The starting design is a 116-residue nanobody set against an HMA domain-containing protein from the liverwort order Marchantiales. Every structure and binding effect described here comes from computation rather than experiment.

The target sequence: MSNSGYNEFFNYMPQLVQEDGSSDEDEGLITVVLKMPLLTDESEERVQQKLKAVEGVSSVHIDVTRHKVTVKGTAEPATVLAKARKVMPQTELW

The starting nanobody: QVQLQESGGGLVQAGGSLRLSCVASGRTEGIDPMVWFRQAPGKERKFVAAIFDEDTILAESVKGRFTISRDNAKNTVHLQMNSLKPEDTAVYYCHSIDYPLDELYWGKGTQVTVSS

Backbone model:
């Protein structure tokens, strides 16, 4: 795994107390979880690169064995899904 | 739970054929992708072939030589391996995912040995 130690910062921001304490529209961090049933170790890197290129995507985590792809950022779920379907038409939201 | 059991491995001369089978038993209605992996001694496990619904995909190294198919009446997936080469020697594992339960299943593997 890379030496970036930031995953706990992204994953554990409190959600219980900041529902209306913020008026910023850019705080819309979105997690999109995809089922990519024909994902293989041969396709993993290409899928990673294609999804990281989408405007607003901060990170892509791929679990090849589970066929599970987790995309985080500000990109809309429909945009992420459409891009993933260009790579693998069988892709669905989890 | 789901149990996966491979069969059909053995010793075969180069250029020969084998047909592997993987039988899924137990609570199988939630599993759909059925995947073959192989692992040669001292190497990491590598993708061979998968079937999901009617769609199939094969690793580049086996295209034109291997075919994957499914018999849903018996929850059985087959890997037909033709034109076998010594580099196909490996333990072959059947694998599946129950997407709703987010559970992974692996068989115990069947040995394929291709002699020159």
């Amino acid at each position: 795994m890379s030496n970036s130690g930031y995953n706990e910062f992204f994953n554990y921001m409190p959600q219980l107390v900041q529902e209306d304490g913020s008026s910023d529209e850019d705080e819309g961090l979105i997690t999109v979880v995809l089922k990519m049933p024909l994902l293989t170790d041969e396709s993993e890197e290409r899928v990673q690169q294609k999804l990281k290129a989408v405007e607003g995507v901060s990170s892509v985590h791929i679990d090849v064995t589970r066929h599970k792809v987790t995309v985080k950022g500000t990109a809309e779920p429909a945009t992420v899904l459409a891009k993933a379907r260009k790579v693998m038409p069988q892709t669905e939201l989890w | 739970q789901v149990q996966l059991q491979e069969s059909g491995g053995g010793l075969v001369q180069a250029g020969g054929s084998l047909r592997l089978s993987c039988v899924a038993s137990g609570r199988t209605e939630g599993i759909d992708p059925m995947v073959w992996f192989r692992q040669a001694p001292g190497k990491e496990r590598k993708f061979v072939a998968a079937i999901f619904d009617e769609d199939t995909i094969l690793a580049e190294s086996v295209k034109g030589r291997f075919t994957i198919s499914r018999d849903n009446a018996k929850n059985t997936v087959h890997l037909q391996m033709n034109s076998l080469k010594p580099e196909d020697t490996a333990v072959y594992y059947c694998h599946s995912i129950d997407y709703p339960l987010d559970e992974l299943y692996w068989g115990k593997g069947t040995q394929v040995t291709v002699s020159s």

Residues are numbered sequentially along each chain, not by an antibody scheme, and all mutations are in the nanobody. Its CDR3 lies against the target's K35, P37, T65, R66, H67, K68 and W94. CDR2 meets target loop residues P37, L38 and Q90, CDR1 touches the target's H67, and framework residue F47 reaches the target's T40 and D41. This design is the current lead until a variant beats it.

What happens with F to K at position 52 and Y to L at position 99? The variant is predicted to bind much more weakly. In the lead, F52 of CDR2 rests against the target's P37, L38 and Q90, while Y99 of CDR3 sits among the target's K35, P37, H67 and W94 and hydrogen-bonds to H67. Losing both rings may strip away useful surface, but no reliable binding arrangement emerges to show which matters.

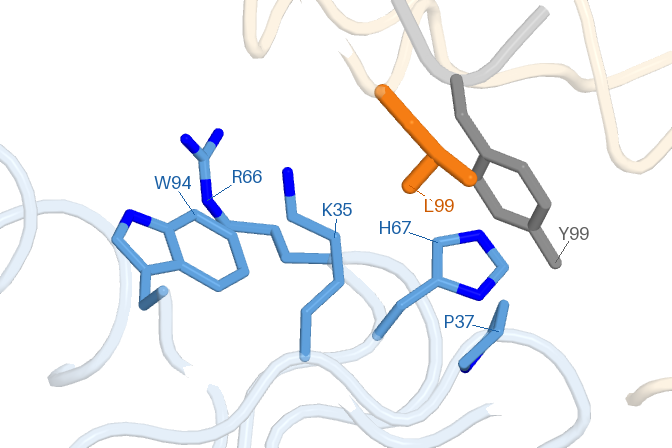
Y to L at position 99, with the old side chain gray, the new one orange, and target residues including K35, H67 and W94 blue. These views use one predicted model apiece and draw its polar contacts as dashes; only those that persist from model to model count as bonds in the text.

How about D to T at position 55 with D to I at position 102? These mutations are predicted to diminish binding sharply. D55 in CDR2 hydrogen-bonds to the target's Q90, and D102 in CDR3 forms salt bridges with the target's R66 and K68. The variant's placement is uncertain, but isoleucine cannot pair with those positive charges, a plausible part of the loss.

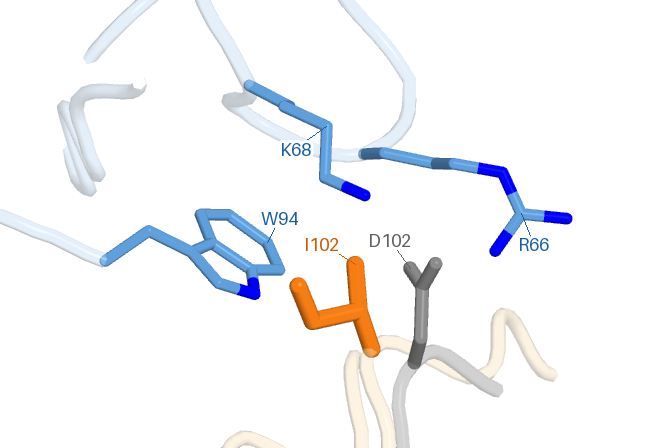
D to I at position 102, overlaid on the lead's pose beside target R66, K68 and W94.

What comes of A to S at position 50, Y to F at position 99 and L to H at position 104? The combination is predicted to bind far worse, with no dependable pose. A50 in CDR2 only grazes the target's L38, while L104 in CDR3 leans on the target's T65 and R66. Phenylalanine lacks the hydroxyl of Y99, and the other mutations make nonpolar positions polar. Any of these could contribute.

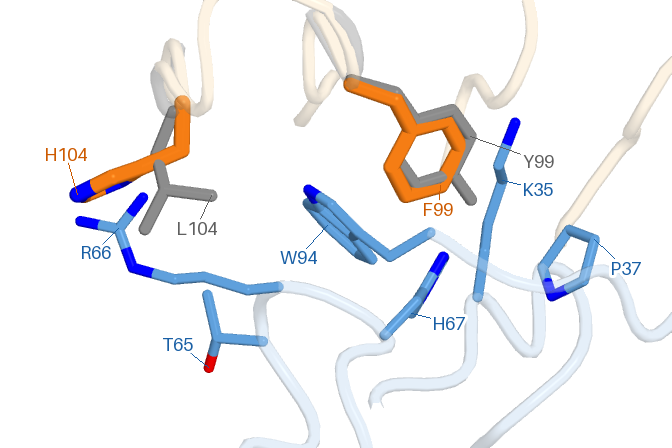
Y to F at position 99 and L to H at position 104, overlaid near target T65, R66, H67 and W94.

And Y to Q at position 99 alone? It is predicted to bind much more weakly. Glutamine can hydrogen-bond but lacks the broad face that tyrosine offers the target's P37, H67 and W94. The model cannot place the variant with confidence, suggesting that this lead relies on the tyrosine.

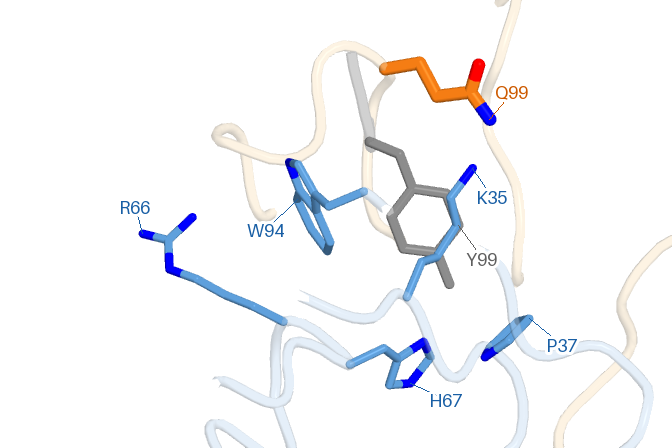
Y to Q at position 99, overlaid among target K35, P37, H67 and W94.

What if Y to Q at position 99 comes with A to L at position 59 and L to E at position 104? This variant is predicted to bind worse than the lead. A59 in CDR2 just brushes the target's E42, and a glutamate at 104 could in principle pair with the target's R66. With no trustworthy pose, the contacts cannot explain why the drop is milder than for Q99 alone.

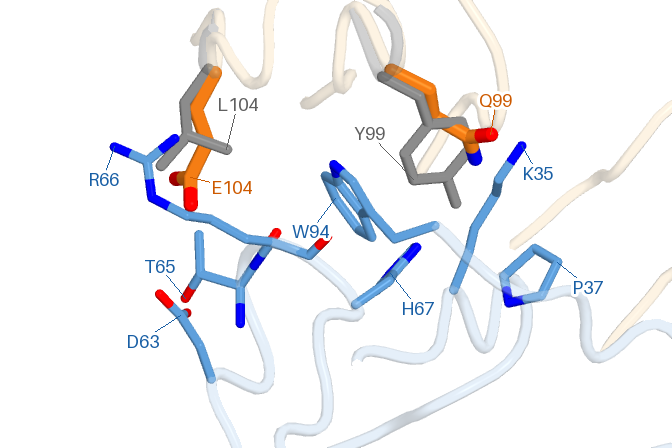
Y to Q at position 99 and L to E at position 104, overlaid near target K35, T65, R66 and W94.

How does H to Y at position 95 fare? It is predicted to diminish binding. H95 in CDR3 hydrogen-bonds to the backbone of the target's T65. Tyrosine carries its polar group farther out and may not fit that geometry, though the variant's pose is too uncertain to tell.

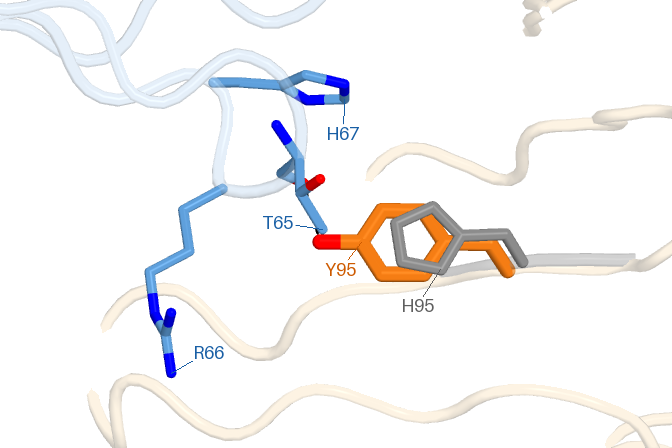
H to Y at position 95, beside target T65, R66 and H67.

What about Y to R at position 99? The nanobody is predicted to bind far worse and finds no convincing position on the target. Arginine replaces the ring beside the target's H67 and W94 and would bring positive charge near the target's K35. Either change could be costly.

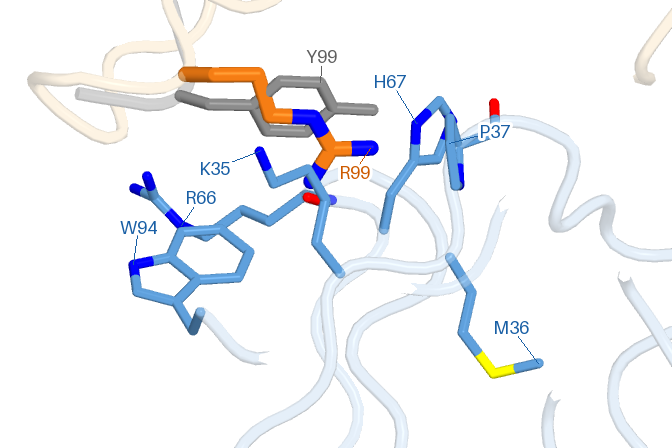
Y to R at position 99, overlaid near target K35, R66, H67 and W94.

What does F to Y at position 52 do alongside Y to Q at position 99? The pair is predicted to bind more tightly and becomes the current lead. Y52 keeps the old ring's contacts with the target's P37, L38 and Q90 and also reaches K35. Q99 gives up the target's P37 and H67, stays against K35 and W94, and hydrogen-bonds to K35. Elsewhere, the nanobody's P33, D55 and I57 settle against the target's P37, Q90 and T40, respectively, while its I97 leaves H67.

Since Q99 alone is predicted to be very costly, Y52 makes the difference, perhaps by letting the loops seat differently. Y52 is not tested by itself, so the gain belongs to the pair.

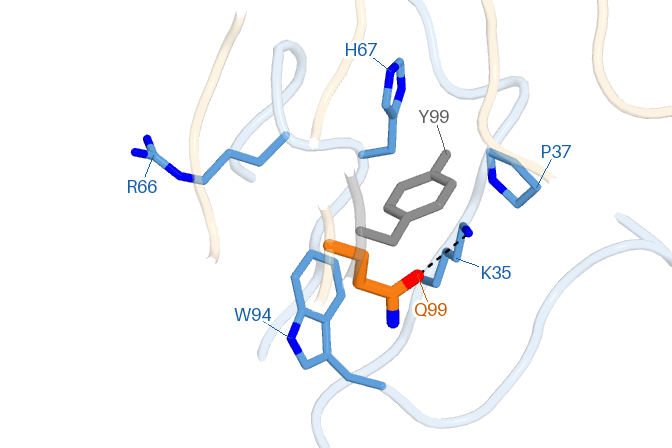
Y to Q at position 99, with target K35, P37, H67 and W94.

Where does P to V at position 33 take the design? It is predicted to bind about as well as the lead, which stays in place. Both small, nonpolar side chains touch the target's P37 and H67 from CDR1, so they seem interchangeable here. The nanobody's L104 slips off the target's T65 without apparent cost.

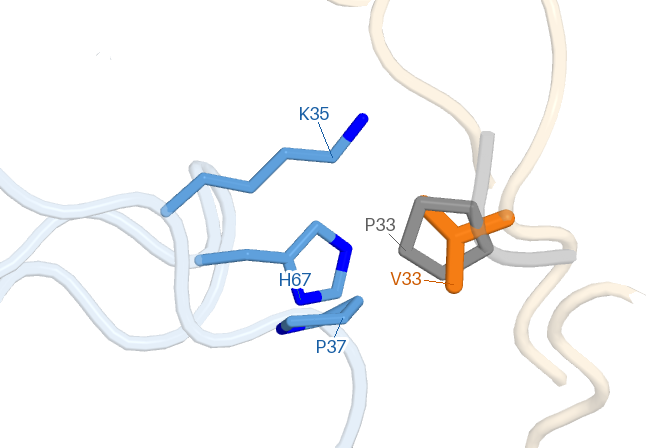
P to V at position 33, next to target K35, P37 and H67.

What follows from I to F at position 31, Q to G at position 99 and L to I at position 104? Together they are predicted to diminish binding greatly, leaving the pose unresolved. In the lead, I31 of CDR1 makes a backbone hydrogen bond to the target's K35. A bulkier ring might disturb it, glycine removes the side chain meeting the target's K35 and W94, and isoleucine changes the shape beside its R66. These effects cannot be separated.

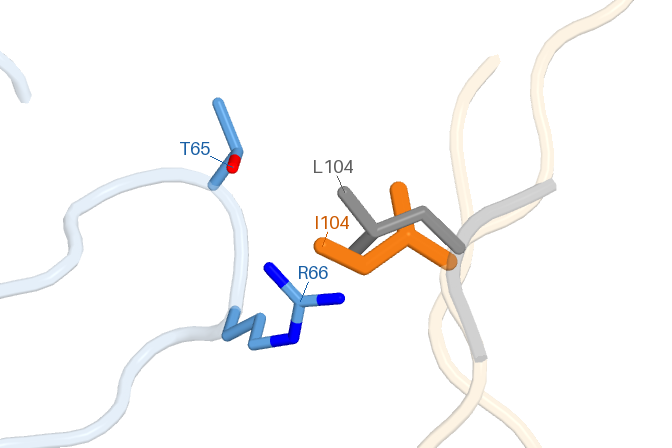
L to I at position 104, overlaid beside target T65 and R66.

How does the design respond to I to Y at position 97? The mutation is predicted to boost binding, and this variant takes over as the current lead. I97 in CDR3 touches the target's R66 and W94, and tyrosine keeps both while adding H67. An aromatic ring plausibly suits these flat side chains. The gain comes even though the nanobody's Q99 loses its hold on the target's K35, hydrogen bond included, and D55 sits less snugly against Q90.

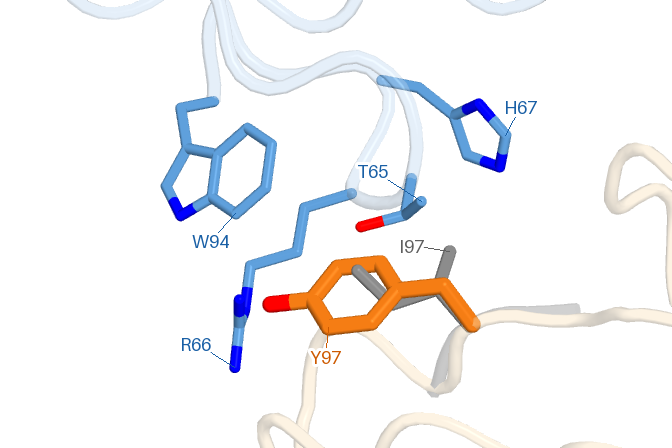
I to Y at position 97, among target T65, R66, H67 and W94.

What is the effect of P to V at position 33, D to G at position 53 and L to V at position 104? The variant is predicted to bind much more tightly, and all three mutations carry forward. V33 retains the target's P37 and H67, while V104 keeps R66 and lets go of T65. Position 53 in CDR2 has no lasting target contact before or after. The nanobody's D55 closes back against the target's Q90, and Y52 leaves L38.

These shifts do not explain so large a gain. Glycine may let CDR2 bend more comfortably, and V33 alone was neutral in the previous lead, but no single mutation can take the credit.

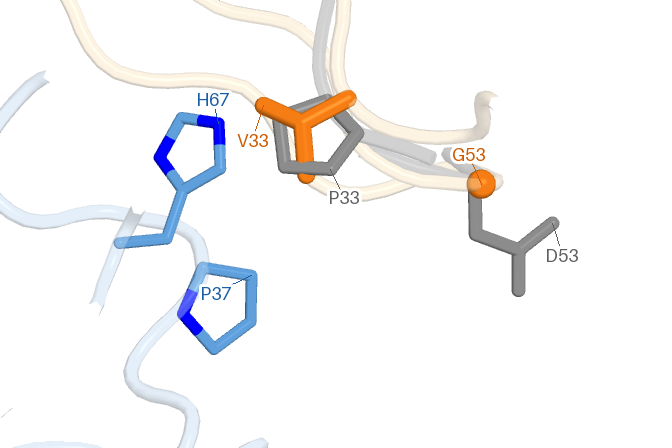
P to V at position 33 and D to G at position 53, with target P37 and H67.

What about Y to E at position 97 plus Q to I at position 99? This pair is predicted to bind far worse, and its placement is unclear. Glutamate could complement the target's R66 but removes the ring spanning R66, H67 and W94. Isoleucine also replaces the polar side chain next to the target's W94, so either mutation may be responsible.

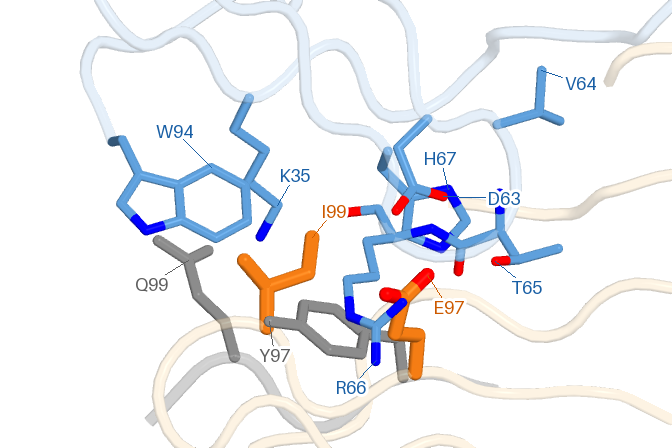
Y to E at position 97 and Q to I at position 99, overlaid near target R66, H67 and W94.

How does A to Y at position 59 turn out? It is predicted to bind more weakly. Where alanine skims the target's E42, tyrosine lies against it, but the nanobody's neighboring E60 loses its own close contact with E42. The ring seems to displace an existing interaction.

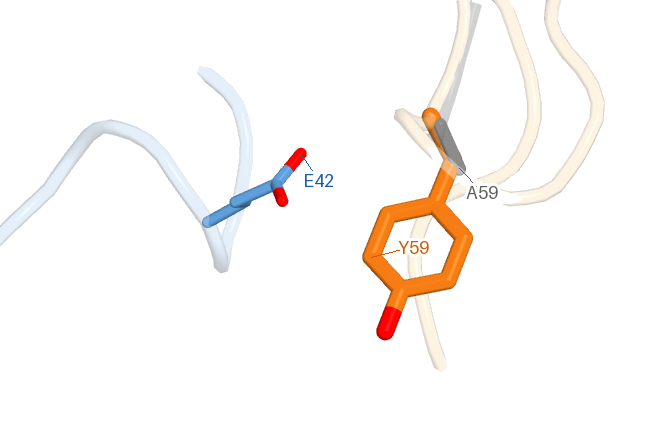
A to Y at position 59, beside target E42.

And Q to F at position 99? This mutation is predicted to diminish binding. Q99 touches the target's W94, whereas F99 also reaches K35 and H67. The nanobody's Y52 regains the target's L38, and its Y97 and D102 form a hydrogen bond and a salt bridge, respectively, with the target's K68. However, Y97 loses W94. The rings at 97 and 99 may compete for room, and the added contacts do not make for a better design.

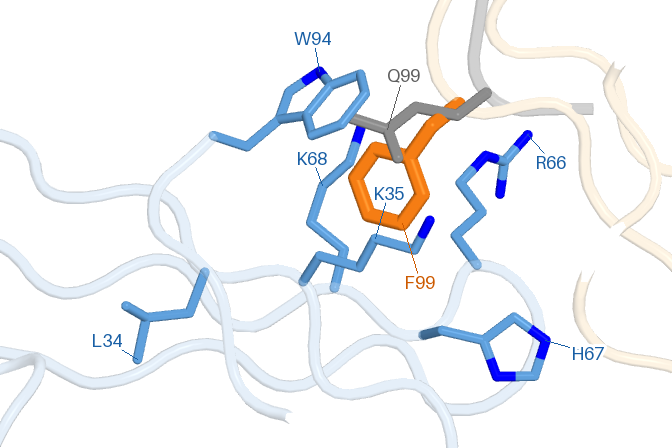
Q to F at position 99, among target K35, H67, K68 and W94.

What results from D to E at position 32 with Y to R at position 97? The variant is predicted to bind much more weakly, with no credible pose. D32 in CDR1 forms a salt bridge with the target's K35, and glutamate keeps the charge but lengthens the reach. Arginine replaces the ring at 97 with a positive charge near the target's R66. Repulsion is a reasonable suspect, though neither mutation is tested alone.

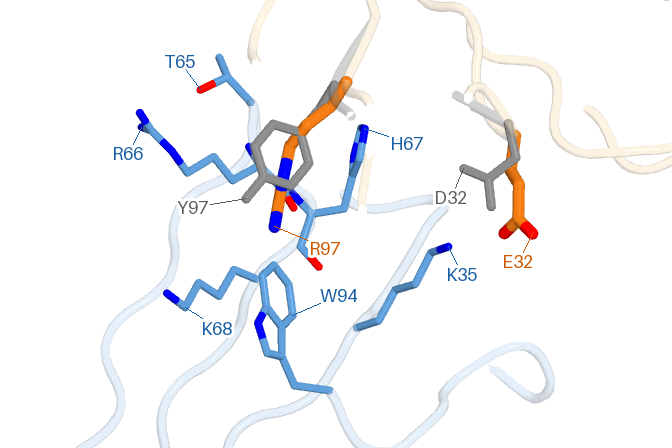
Y to R at position 97 and D to E at position 32, overlaid near target K35, R66, H67 and W94.

The best design overall carries V33, Y52, G53, Y97, Q99 and V104. It is predicted to bind far more tightly than the start, with a confidently modelled interface.

Its sequence: QVQLQESGGGLVQAGGSLRLSCVASGRTEGIDVMVWFRQAPGKERKFVAAIYGEDTILAESVKGRFTISRDNAKNTVHLQMNSLKPEDTAVYYCHSYDQPLDEVYWGKGTQVTVSS

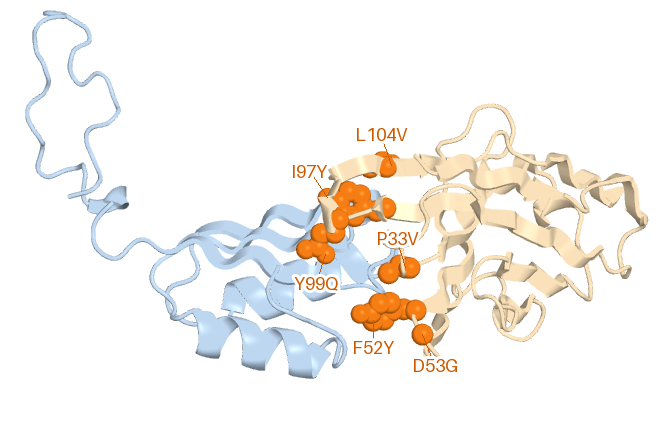
The final complex, with the target pale blue, the nanobody pale orange and side chains that differ from the start as orange spheres.

For this target, the predictions favor a tyrosine at nanobody position 97 across the target's R66, H67 and W94, and a tyrosine at 52 against its P37 and Q90. Position 99 depends on context: tyrosine suits the starting design, while glutamine works with Y52. The best design uses small nonpolar residues at 33 and 104, with glycine at 53. Its acidic D32 and D102 pair with the target's K35 and R66, and its D55 and H95 hydrogen-bond to the target's Q90 and T65 backbone. The nanobody's F47, I57, E60 and W106 complete the interface along the target's L38, T40, D41, E42 and T65.

The predictions argue against tyrosine at 59 or 95, arginine at 99, and phenylalanine at 99 once Y97 is present. Charged residues at 97 and removal of the acids at 55 and 102 also look unfavorable, though that evidence comes only from combined mutations.